# Changes to a nanobody against a Knr4/Smi1-like domain-containing protein

The target is a Knr4/Smi1-like domain-containing protein from Bacillales, and the binder is a nanobody; each chain is numbered sequentially.

Target sequence: MDFTKLNIHEKNDNAEELEILEVEKEMGGKLPALYKMILRRMNGFLLDEGVSLYGTEDICERNSTWEVSIYAQGYIAIGDDSGGTVLLMVFEENATTVIGVDAGDMDPLNGVTIAFDIAEWIEKGCQMTY

Starting nanobody sequence: DVQLVESGGGSVQAGGSLRLSCAASGRSIIDLRMAWFRQAPGKEREFVVAINPALDITSYADSVKGRFTISVDNAKDTVYLQMNSLKPEDTAVYYCAAGDGTRLRFRRYKYWGLGTQVTVSS

The predicted pose of the binder on its target:
């Protein structure tokens, strides 16, 4: 996986396997495999443009704060753009698609597909469709 | 505010077993992440195993999986490492480490013991 197109403002080192297992236990499900692959190389980041990907230290609190289990049932928030868009994936191990939703209207049916593959999205610089 | 004291190291022939202990004081281990690391002469310190006692989950390094088992006694605030089928390559100083779940950059484990020597002769 290639991170060279990202304008990284801040990043964390790779996630430890125990840290990933703790998230899955706390949230009661398996994280998307492609998202875990990213965490194992970079455990969350913030781009200069304001796009962030949550790491193992943040994702449980962020999902609780957004009330994702209530307003986007079956999904997990894996990031946001710092400007009112929350980035969702289906909360399943084989999920690949990134959906953007308005923080004020978290219904995935009202969302916009940001990318069909999160790894490709990373490699293209985490562009937010405009 | 957390102190860790390892014990149980020693010398054993290849194929043998040893049991290491790590006694924690200052905080209950149920509130901590506990780990074992090891360092052989001339090598970097390497991860062996970690446990989250509250969640009852463990993660082992591939080199020890199936041979080493971590366990806890929460009433005694003690972590154990059962090491079976020992190999000369397991020779190292073994360190107990603990973290409180807060992540400081490059410092997942804040508290460290002084280590206990394990020597496995062929």

Every structure and every change in binding described here was computed, and none has been confirmed by measurement.

## Asparagine 52 to aspartate, tyrosine 109 to lysine

The first mutant changes asparagine 52 to aspartate in CDR2 and tyrosine 109 to lysine in CDR3. It is far less likely to bind, by the model, so the starting design remains the parent. In the parent, Asn52 hydrogen-bonds to target Glu22, and Tyr109 hydrogen-bonds to and rests against target Glu16. The model finds no dependable placement for the mutant. Aspartate would put a negative charge beside Glu22, and repulsion there is a plausible cost. Lysine's share is unclear, since its positive charge could in principle suit Glu16.

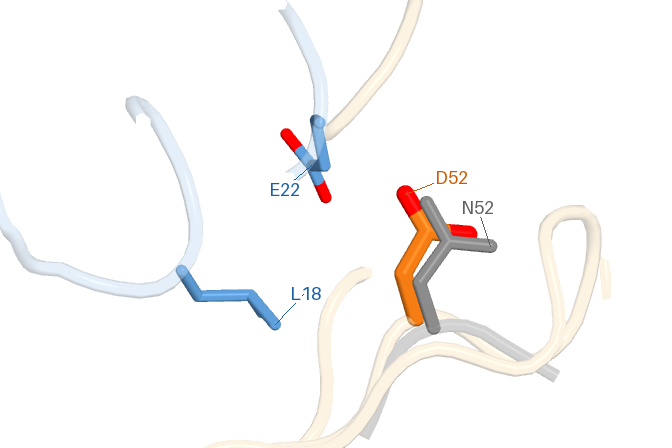
Close-up of asparagine 52 to aspartate near target Leu18 and Glu22, with the old side chain gray, the new one orange and the target's residues blue. These views use one predicted model apiece and draw its polar contacts as dashes; the text follows the consensus of the predictions, so the two can differ.

## Asparagine 52 to arginine, arginine 103 to histidine

This mutant changes asparagine 52 to arginine and, in CDR3, arginine 103 to histidine. It is expected to be a much weaker binder, and the parent is unchanged. Arg103 forms a salt bridge with target Glu57 in the parent, while Asn52 holds Glu22. Neither contact can be traced in the mutant, whose pose is unreliable. Histidine is shorter and mostly uncharged, so it probably cannot replace the salt bridge. Arginine 52 might have been expected to pair with Glu22, but the trial does not show its separate effect.

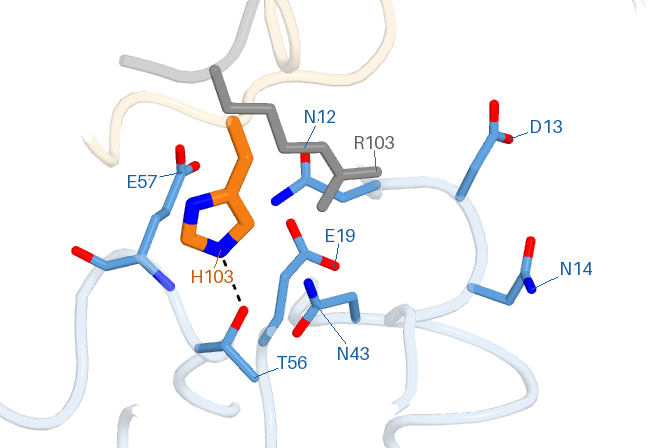
Close-up of arginine 103 to histidine, with target Asp13, Glu19 and Glu57 among the residues drawn.

## Arginine 108 to histidine, tyrosine 109 to valine

Here two neighbors in CDR3 change: arginine 108 to histidine and tyrosine 109 to valine. Together they are expected to hurt binding badly, and the parent stays. Arg108 makes a salt bridge with target Glu19, lies against Glu16 and hydrogen-bonds to the backbone of Asn14; Tyr109 hydrogen-bonds to Glu16. No trustworthy pose shows what replaces these contacts. Losing a full positive charge and a hydroxyl group together may loosen the hold on this acidic patch, though the pair cannot say which loss matters more.

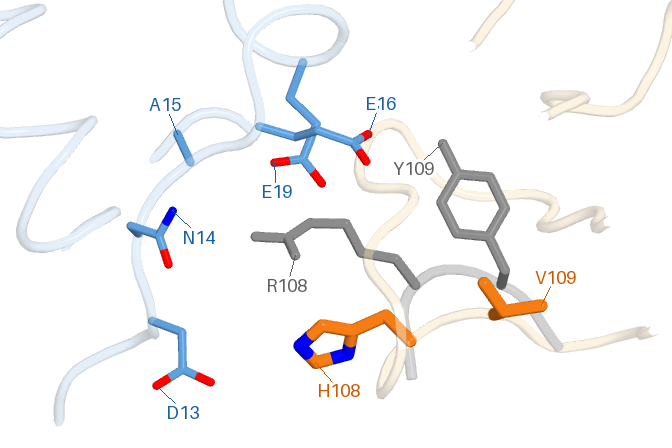
Close-up of arginine 108 to histidine and tyrosine 109 to valine, laid onto the earlier design's pose, near target Asn14, Glu16 and Glu19.

## Isoleucine 57 to valine, threonine 58 to alanine, leucine 104 to phenylalanine

This mutant carries isoleucine 57 to valine and threonine 58 to alanine in CDR2, plus leucine 104 to phenylalanine in CDR3. By the model it is less likely to bind, and the parent is kept. Ile57 sits against target Leu18, Leu21 and Glu22; Thr58 only grazes the two leucines, and Leu104 has no lasting contact. The mutant's placement is uncertain, so the contacts do not explain the loss. Alanine's smaller size beside the leucines is one possible cost among three changes.

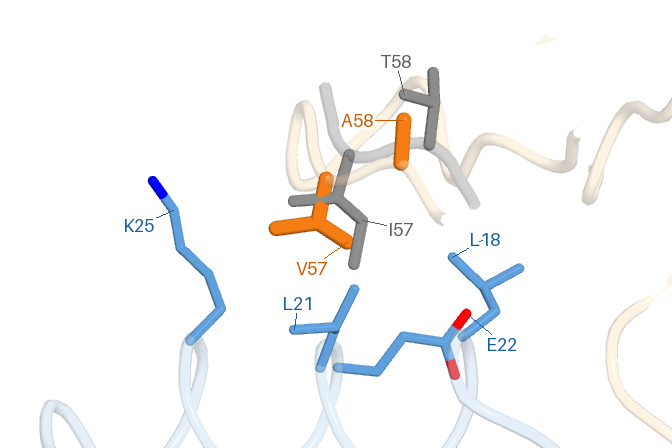
Close-up of isoleucine 57 to valine and threonine 58 to alanine near target Leu18, Leu21, Glu22 and Lys25.

## Isoleucine 57 to phenylalanine, threonine 58 to phenylalanine

Both CDR2 residues, isoleucine 57 and threonine 58, become phenylalanine. The mutant is expected to be a far weaker binder, and the parent does not change. Ile57 already fills a nonpolar spot against target Leu18 and Leu21, with Thr58 at its edge. The model gives no settled pose for the new rings. Phenylalanine is nonpolar enough for the leucines but bulkier than isoleucine, so crowding at 57 is a reasonable inference; the effect of ring 58 is not separated.

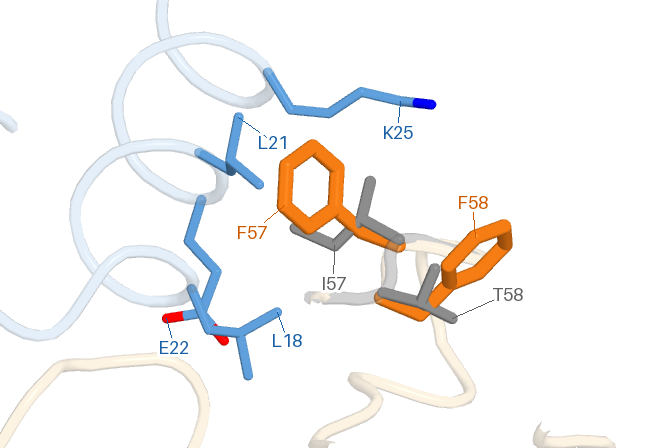
Close-up of isoleucine 57 and threonine 58 to phenylalanine, laid onto the earlier design's pose, near target Leu18, Leu21, Glu22 and Lys25.

## Isoleucine 57 to valine, phenylalanine 106 to arginine

In this mutant, isoleucine 57 becomes valine and phenylalanine 106, in CDR3, becomes arginine. It is more likely to bind, by the model, and becomes the new parent. Val57 still touches target Leu21 and Glu22, exchanging Leu18 for Lys25, and Leu55 now also reaches Glu26. Tyr109 loses its hydrogen bond to Glu16, and residue 106 has no steady contact before or after. Valine probably suits the spot because it stays nonpolar while being slightly smaller, but the contacts only partly explain the gain, and the two changes arrive together.

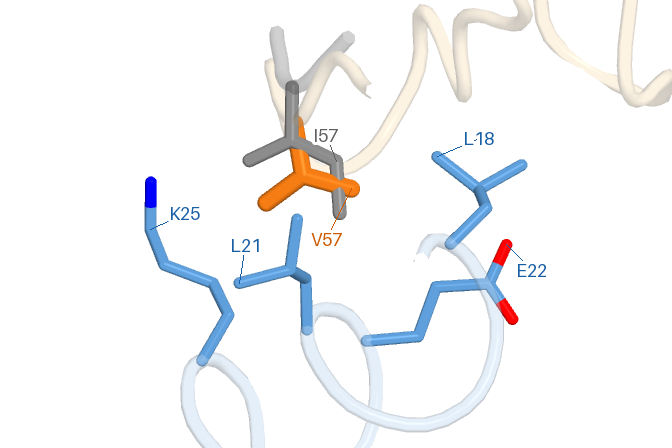
Close-up of isoleucine 57 to valine near target Leu18, Leu21, Glu22 and Lys25.

## Aspartate 56 to serine, threonine 102 to isoleucine, arginine 108 to glycine

Three changes are made to the new parent: aspartate 56 to serine in CDR2, and threonine 102 to isoleucine and arginine 108 to glycine in CDR3. Binding is expected to suffer greatly, and the parent stands. Asp56 lies near target Lys25 and Thr102 near Glu57, both lightly, whereas Arg108 bridges Glu16 and Glu19. No reliable pose emerges for the mutant. Glycine removes the whole charged side chain, a likely cost, but its share of the loss cannot be separated from the others.

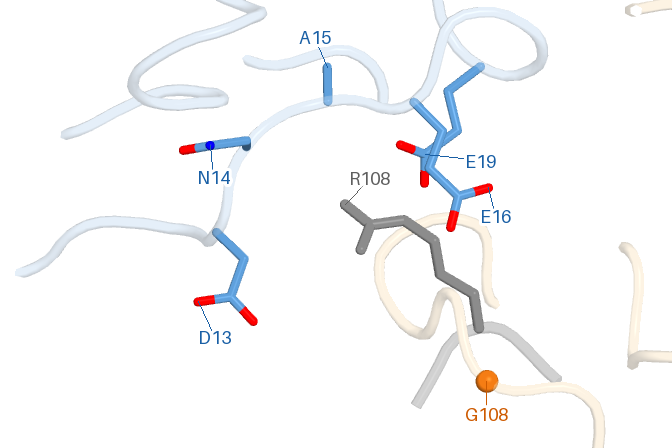
Close-up of arginine 108 to glycine near target Asp13, Asn14, Ala15, Glu16 and Glu19.

## Alanine 50 to phenylalanine, threonine 102 to histidine

Alanine 50 in CDR2 becomes phenylalanine, and threonine 102 becomes histidine. The mutant is far less likely to bind, by the model, leaving the parent in place. Ala50 rests directly against target Leu18, and Thr102 has a light touch on Glu57. The new pose is too uncertain to read. Phenylalanine is much larger than alanine, so it may not fit where a small side chain already meets the target. Histidine's effect is unknown.

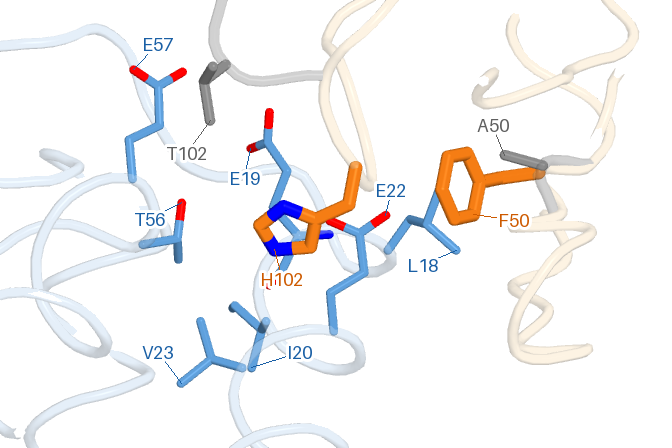
Close-up of alanine 50 to phenylalanine and threonine 102 to histidine, laid onto the earlier design's pose, with target Leu18, Glu22 and Glu57 among the residues drawn.

## Alanine 54 to arginine, arginine 107 to aspartate

This mutant changes alanine 54 to arginine in CDR2 and arginine 107 to aspartate in CDR3. It is expected to be a stronger binder and takes over as the parent. Neither position has a steady target contact before or after, so the contacts do not explain the gain. A positive charge at 54 could be drawn to the acidic target surface from a distance, but that is only a possibility.

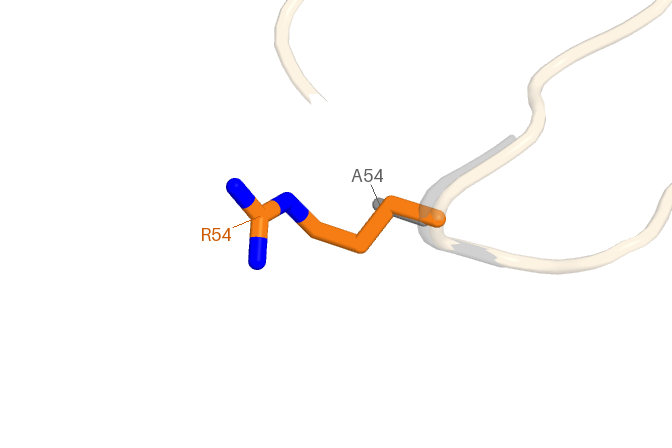
Close-up of alanine 54 to arginine, with no target residue close enough to be drawn.

## Arginine 106 to serine, arginine 108 to lysine

Two CDR3 arginines change: 106 to serine and 108 to lysine. The model expects essentially no difference in binding, and the parent is retained. Arg106 now has a salt bridge with target Asp13, which serine reduces to a passing touch. Lys108 keeps its contact with Glu16 and Glu19 and its salt bridge with Glu19, but loses the one with Glu16 and the hydrogen bond to the backbone of Asn14. Lysine's retained positive charge may be why so much of the contact survives.

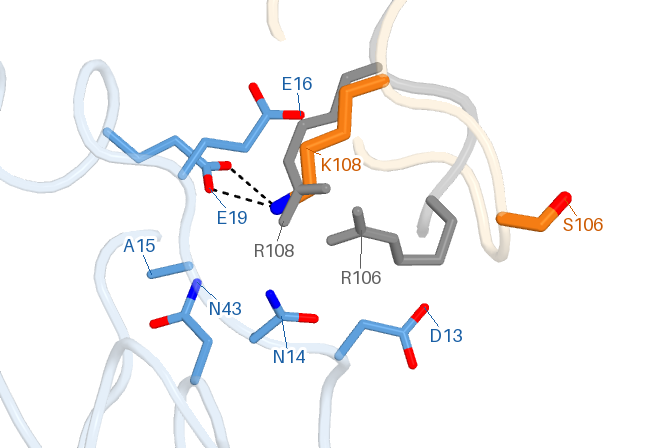
Close-up of arginine 108 to lysine and arginine 106 to serine, with target Asp13, Glu16 and Glu19 among the residues drawn.

## Leucine 55 to isoleucine, valine 57 to tyrosine

Within CDR2, leucine 55 becomes isoleucine and valine 57 becomes tyrosine. The pair is expected to hurt binding severely, so the parent holds. Leu55 lies on target Glu22 and Lys25 and its backbone hydrogen-bonds to Lys25; Val57 covers Leu21, Glu22 and Lys25. The mutant has no dependable pose. Tyrosine is larger and more polar than valine, a likely poor match for this compact spot, though isoleucine 55 may contribute.

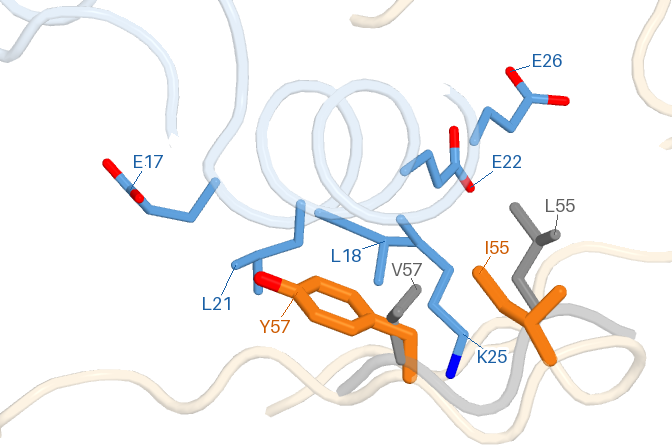
Close-up of valine 57 to tyrosine and leucine 55 to isoleucine, laid onto the earlier design's pose, with target Leu21, Glu22 and Lys25 among the residues drawn.

## Threonine 58 to tyrosine, arginine 108 to asparagine

Threonine 58 becomes tyrosine and arginine 108 becomes asparagine. Predicted binding is about level with the parent, which is not replaced. Tyr58 grazes target Leu18 and Leu21 just as threonine did. Asn108, shorter and uncharged, loses every steady contact, including the salt bridges with Glu16 and Glu19. Those bridges may therefore add little overall, unless tyrosine 58 offsets their loss.

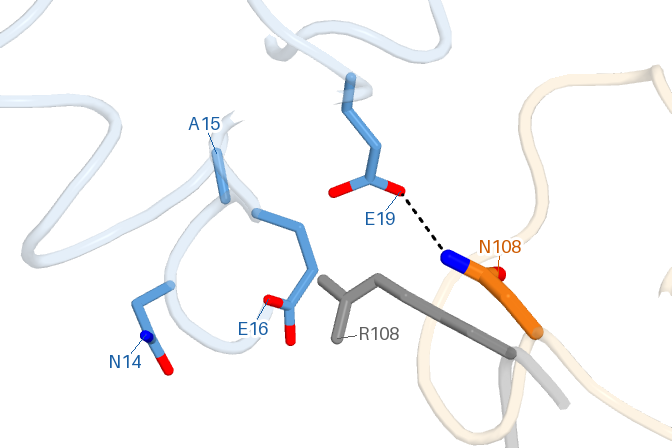
Close-up of arginine 108 to asparagine near target Asn14, Ala15, Glu16 and Glu19.

## Leucine 55 to valine, serine 59 to arginine

Leucine 55 becomes valine and serine 59, also in CDR2, becomes arginine. The mutant is far less likely to bind, by the model, and the parent remains. Ser59 sits against target Leu18, while Leu55 covers Glu22 and Lys25. Neither replacement can be placed with confidence. A long, charged arginine is probably a poor partner for Leu18 where small serine fits, but the shorter side chain at 55 could also matter.

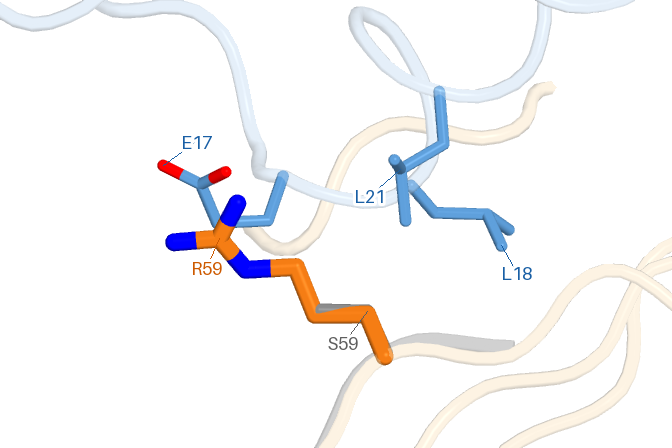
Close-up of serine 59 to arginine, laid onto the earlier design's pose, near target Glu17, Leu18 and Leu21.

## Leucine 104 to phenylalanine, arginine 106 to tyrosine

In CDR3, leucine 104 becomes phenylalanine and arginine 106 becomes tyrosine. No clear change in binding is predicted, and the parent carries on. Phe104, like Leu104, finds no lasting contact. Tyr106 merely brushes target Asp13, as expected for an uncharged side chain replacing one that made a salt bridge. That bridge may be worth little here, though a small benefit from phenylalanine could hide its loss.

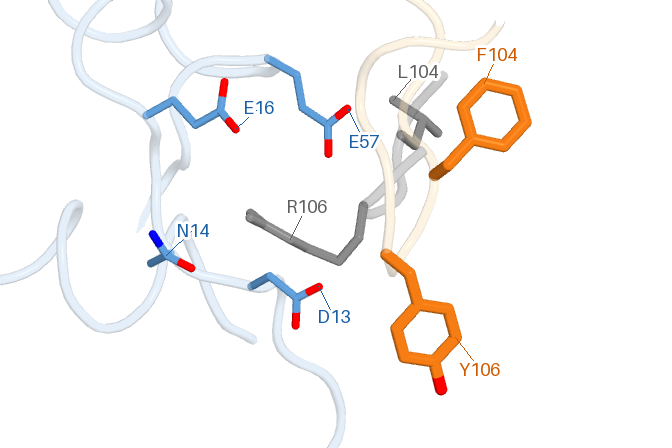
Close-up of arginine 106 to tyrosine and leucine 104 to phenylalanine near target Asp13, Asn14, Glu16 and Glu57.

## Leucine 104 to glycine, lysine 110 to glutamate

Leucine 104 becomes glycine and lysine 110, also in CDR3, becomes glutamate. This mutant is expected to be a stronger binder and is the next parent. Residue 104 had no steady contact; as glycine, its backbone hydrogen-bonds to target Glu57. Glycine's lack of a side chain may let the backbone come closer. Residue 110 touches nothing steadily in either design, so its contribution is unexplained.

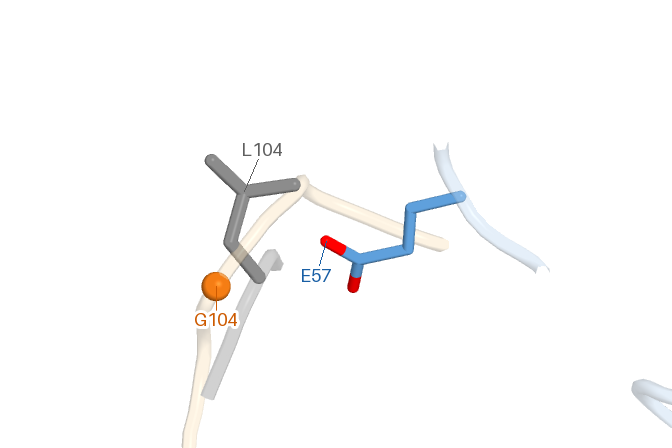
Close-up of leucine 104 to glycine near target Glu57.

## Leucine 32 to phenylalanine, glycine 104 to phenylalanine, tyrosine 109 to methionine

This mutant combines leucine 32 to phenylalanine in CDR1 with glycine 104 to phenylalanine and tyrosine 109 to methionine in CDR3. It is more likely to bind, by the model, and becomes the parent. Phe104 now lies against target Leu18 and Glu16, and its backbone hydrogen bond moves from Glu57 to Glu19. Arg103 gains hydrogen bonds to the backbone of Asp13 and Asn14, while Arg108 loses its hold on Asn14 and Glu16. Tyr109's light contact disappears, and residue 32 touches nothing steadily. A nonpolar ring beside Leu18 is a likely benefit, but the three changes are not separated.

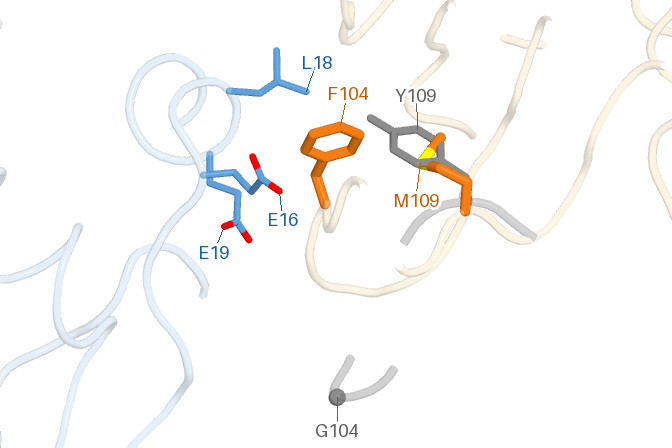
Close-up of glycine 104 to phenylalanine and tyrosine 109 to methionine, with the old binder laid onto the new pose, near target Glu16, Leu18 and Glu19.

## Valine 57 to leucine, phenylalanine 104 to tyrosine

Valine 57 becomes leucine and phenylalanine 104 becomes tyrosine. The mutant is expected to be a far weaker binder, and the parent is kept. Leu57 touches the same target residues as valine, and Tyr104 even gains a hydrogen bond to Glu22. Elsewhere, Arg33 leaves Leu18, Arg103 trades its hydrogen bond to the backbone of Asp13 for a salt bridge with Glu57, and the backbone of Arg106 lets go of Glu16. Asp107 also comes close to target Asp13, where like charges should repel. That may contribute, but the contacts do not fully account for so large a loss.

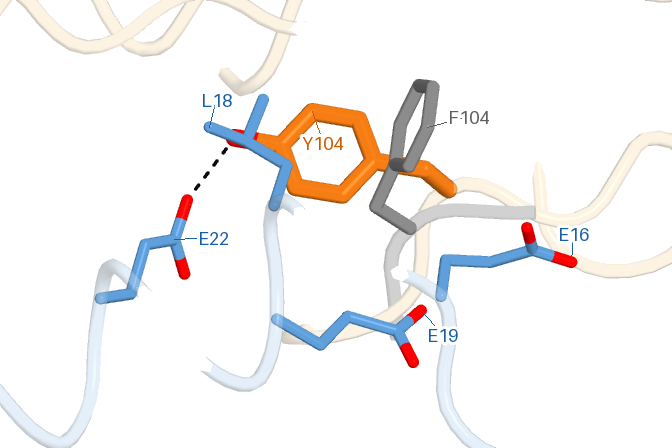
Close-up of phenylalanine 104 to tyrosine near target Glu16, Leu18, Glu19 and Glu22.

## The best design overall

The best design is the mutant that brought in phenylalanine 32, phenylalanine 104 and methionine 109. It also carries arginine 54, valine 57, arginine 106, aspartate 107 and glutamate 110, and is predicted to bind far better than the starting design.

Final nanobody sequence: DVQLVESGGGSVQAGGSLRLSCAASGRSIIDFRMAWFRQAPGKEREFVVAINPRLDVTSYADSVKGRFTISVDNAKDTVYLQMNSLKPEDTAVYYCAAGDGTRFRRDRMEYWGLGTQVTVSS

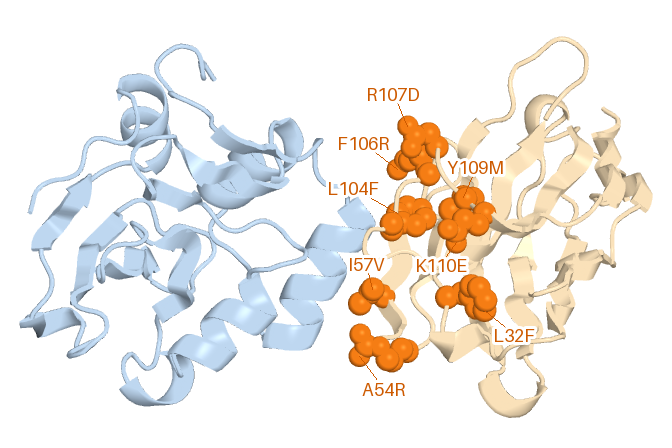
The whole final complex, with the target pale blue, the binder pale orange and the side chains that differ from the start shown as orange spheres.

## What this target wants from a binder

The predictions favor a binder that sets compact nonpolar side chains against target Leu18 and Leu21 and surrounds them with groups suited to the many glutamates.

In CDR2, position 57 favors valine. Phenylalanine, tyrosine and leucine all appear in losing mutants, though always with a partner, and valine itself lost once in other company. Leucine is the safer choice at 55, and small residues at 50 and 59, where the larger replacements fared badly in pairs. Asparagine at 52 holds Glu22; both aspartate and arginine there came with large losses, again in pairs.

In CDR3, arginine 103 is central to the final pose, reaching Glu19 and the backbone of Asp13 and Asn14. Phenylalanine at 104 depends on its surroundings: it failed in one combination, changed little in another, and helped in the last design carried forward. Arginine 33, never varied, pairs with Glu22 and is sensibly kept.

Not every salt bridge seems to matter. Serine or tyrosine at 106, and lysine or asparagine at 108, left predicted binding about level, although histidine and glycine at 108 sat in poor combinations. Tyrosine 109 is not essential either, since methionine is accepted in the best design. The gains that came with changes at 54, 107 and 110 had no direct contacts to explain them when they appeared, so they are weaker guides.

What to avoid, on these predictions, is bulk at 50 and 57, a long charged side chain at 59, and negative charge facing the target's acidic residues.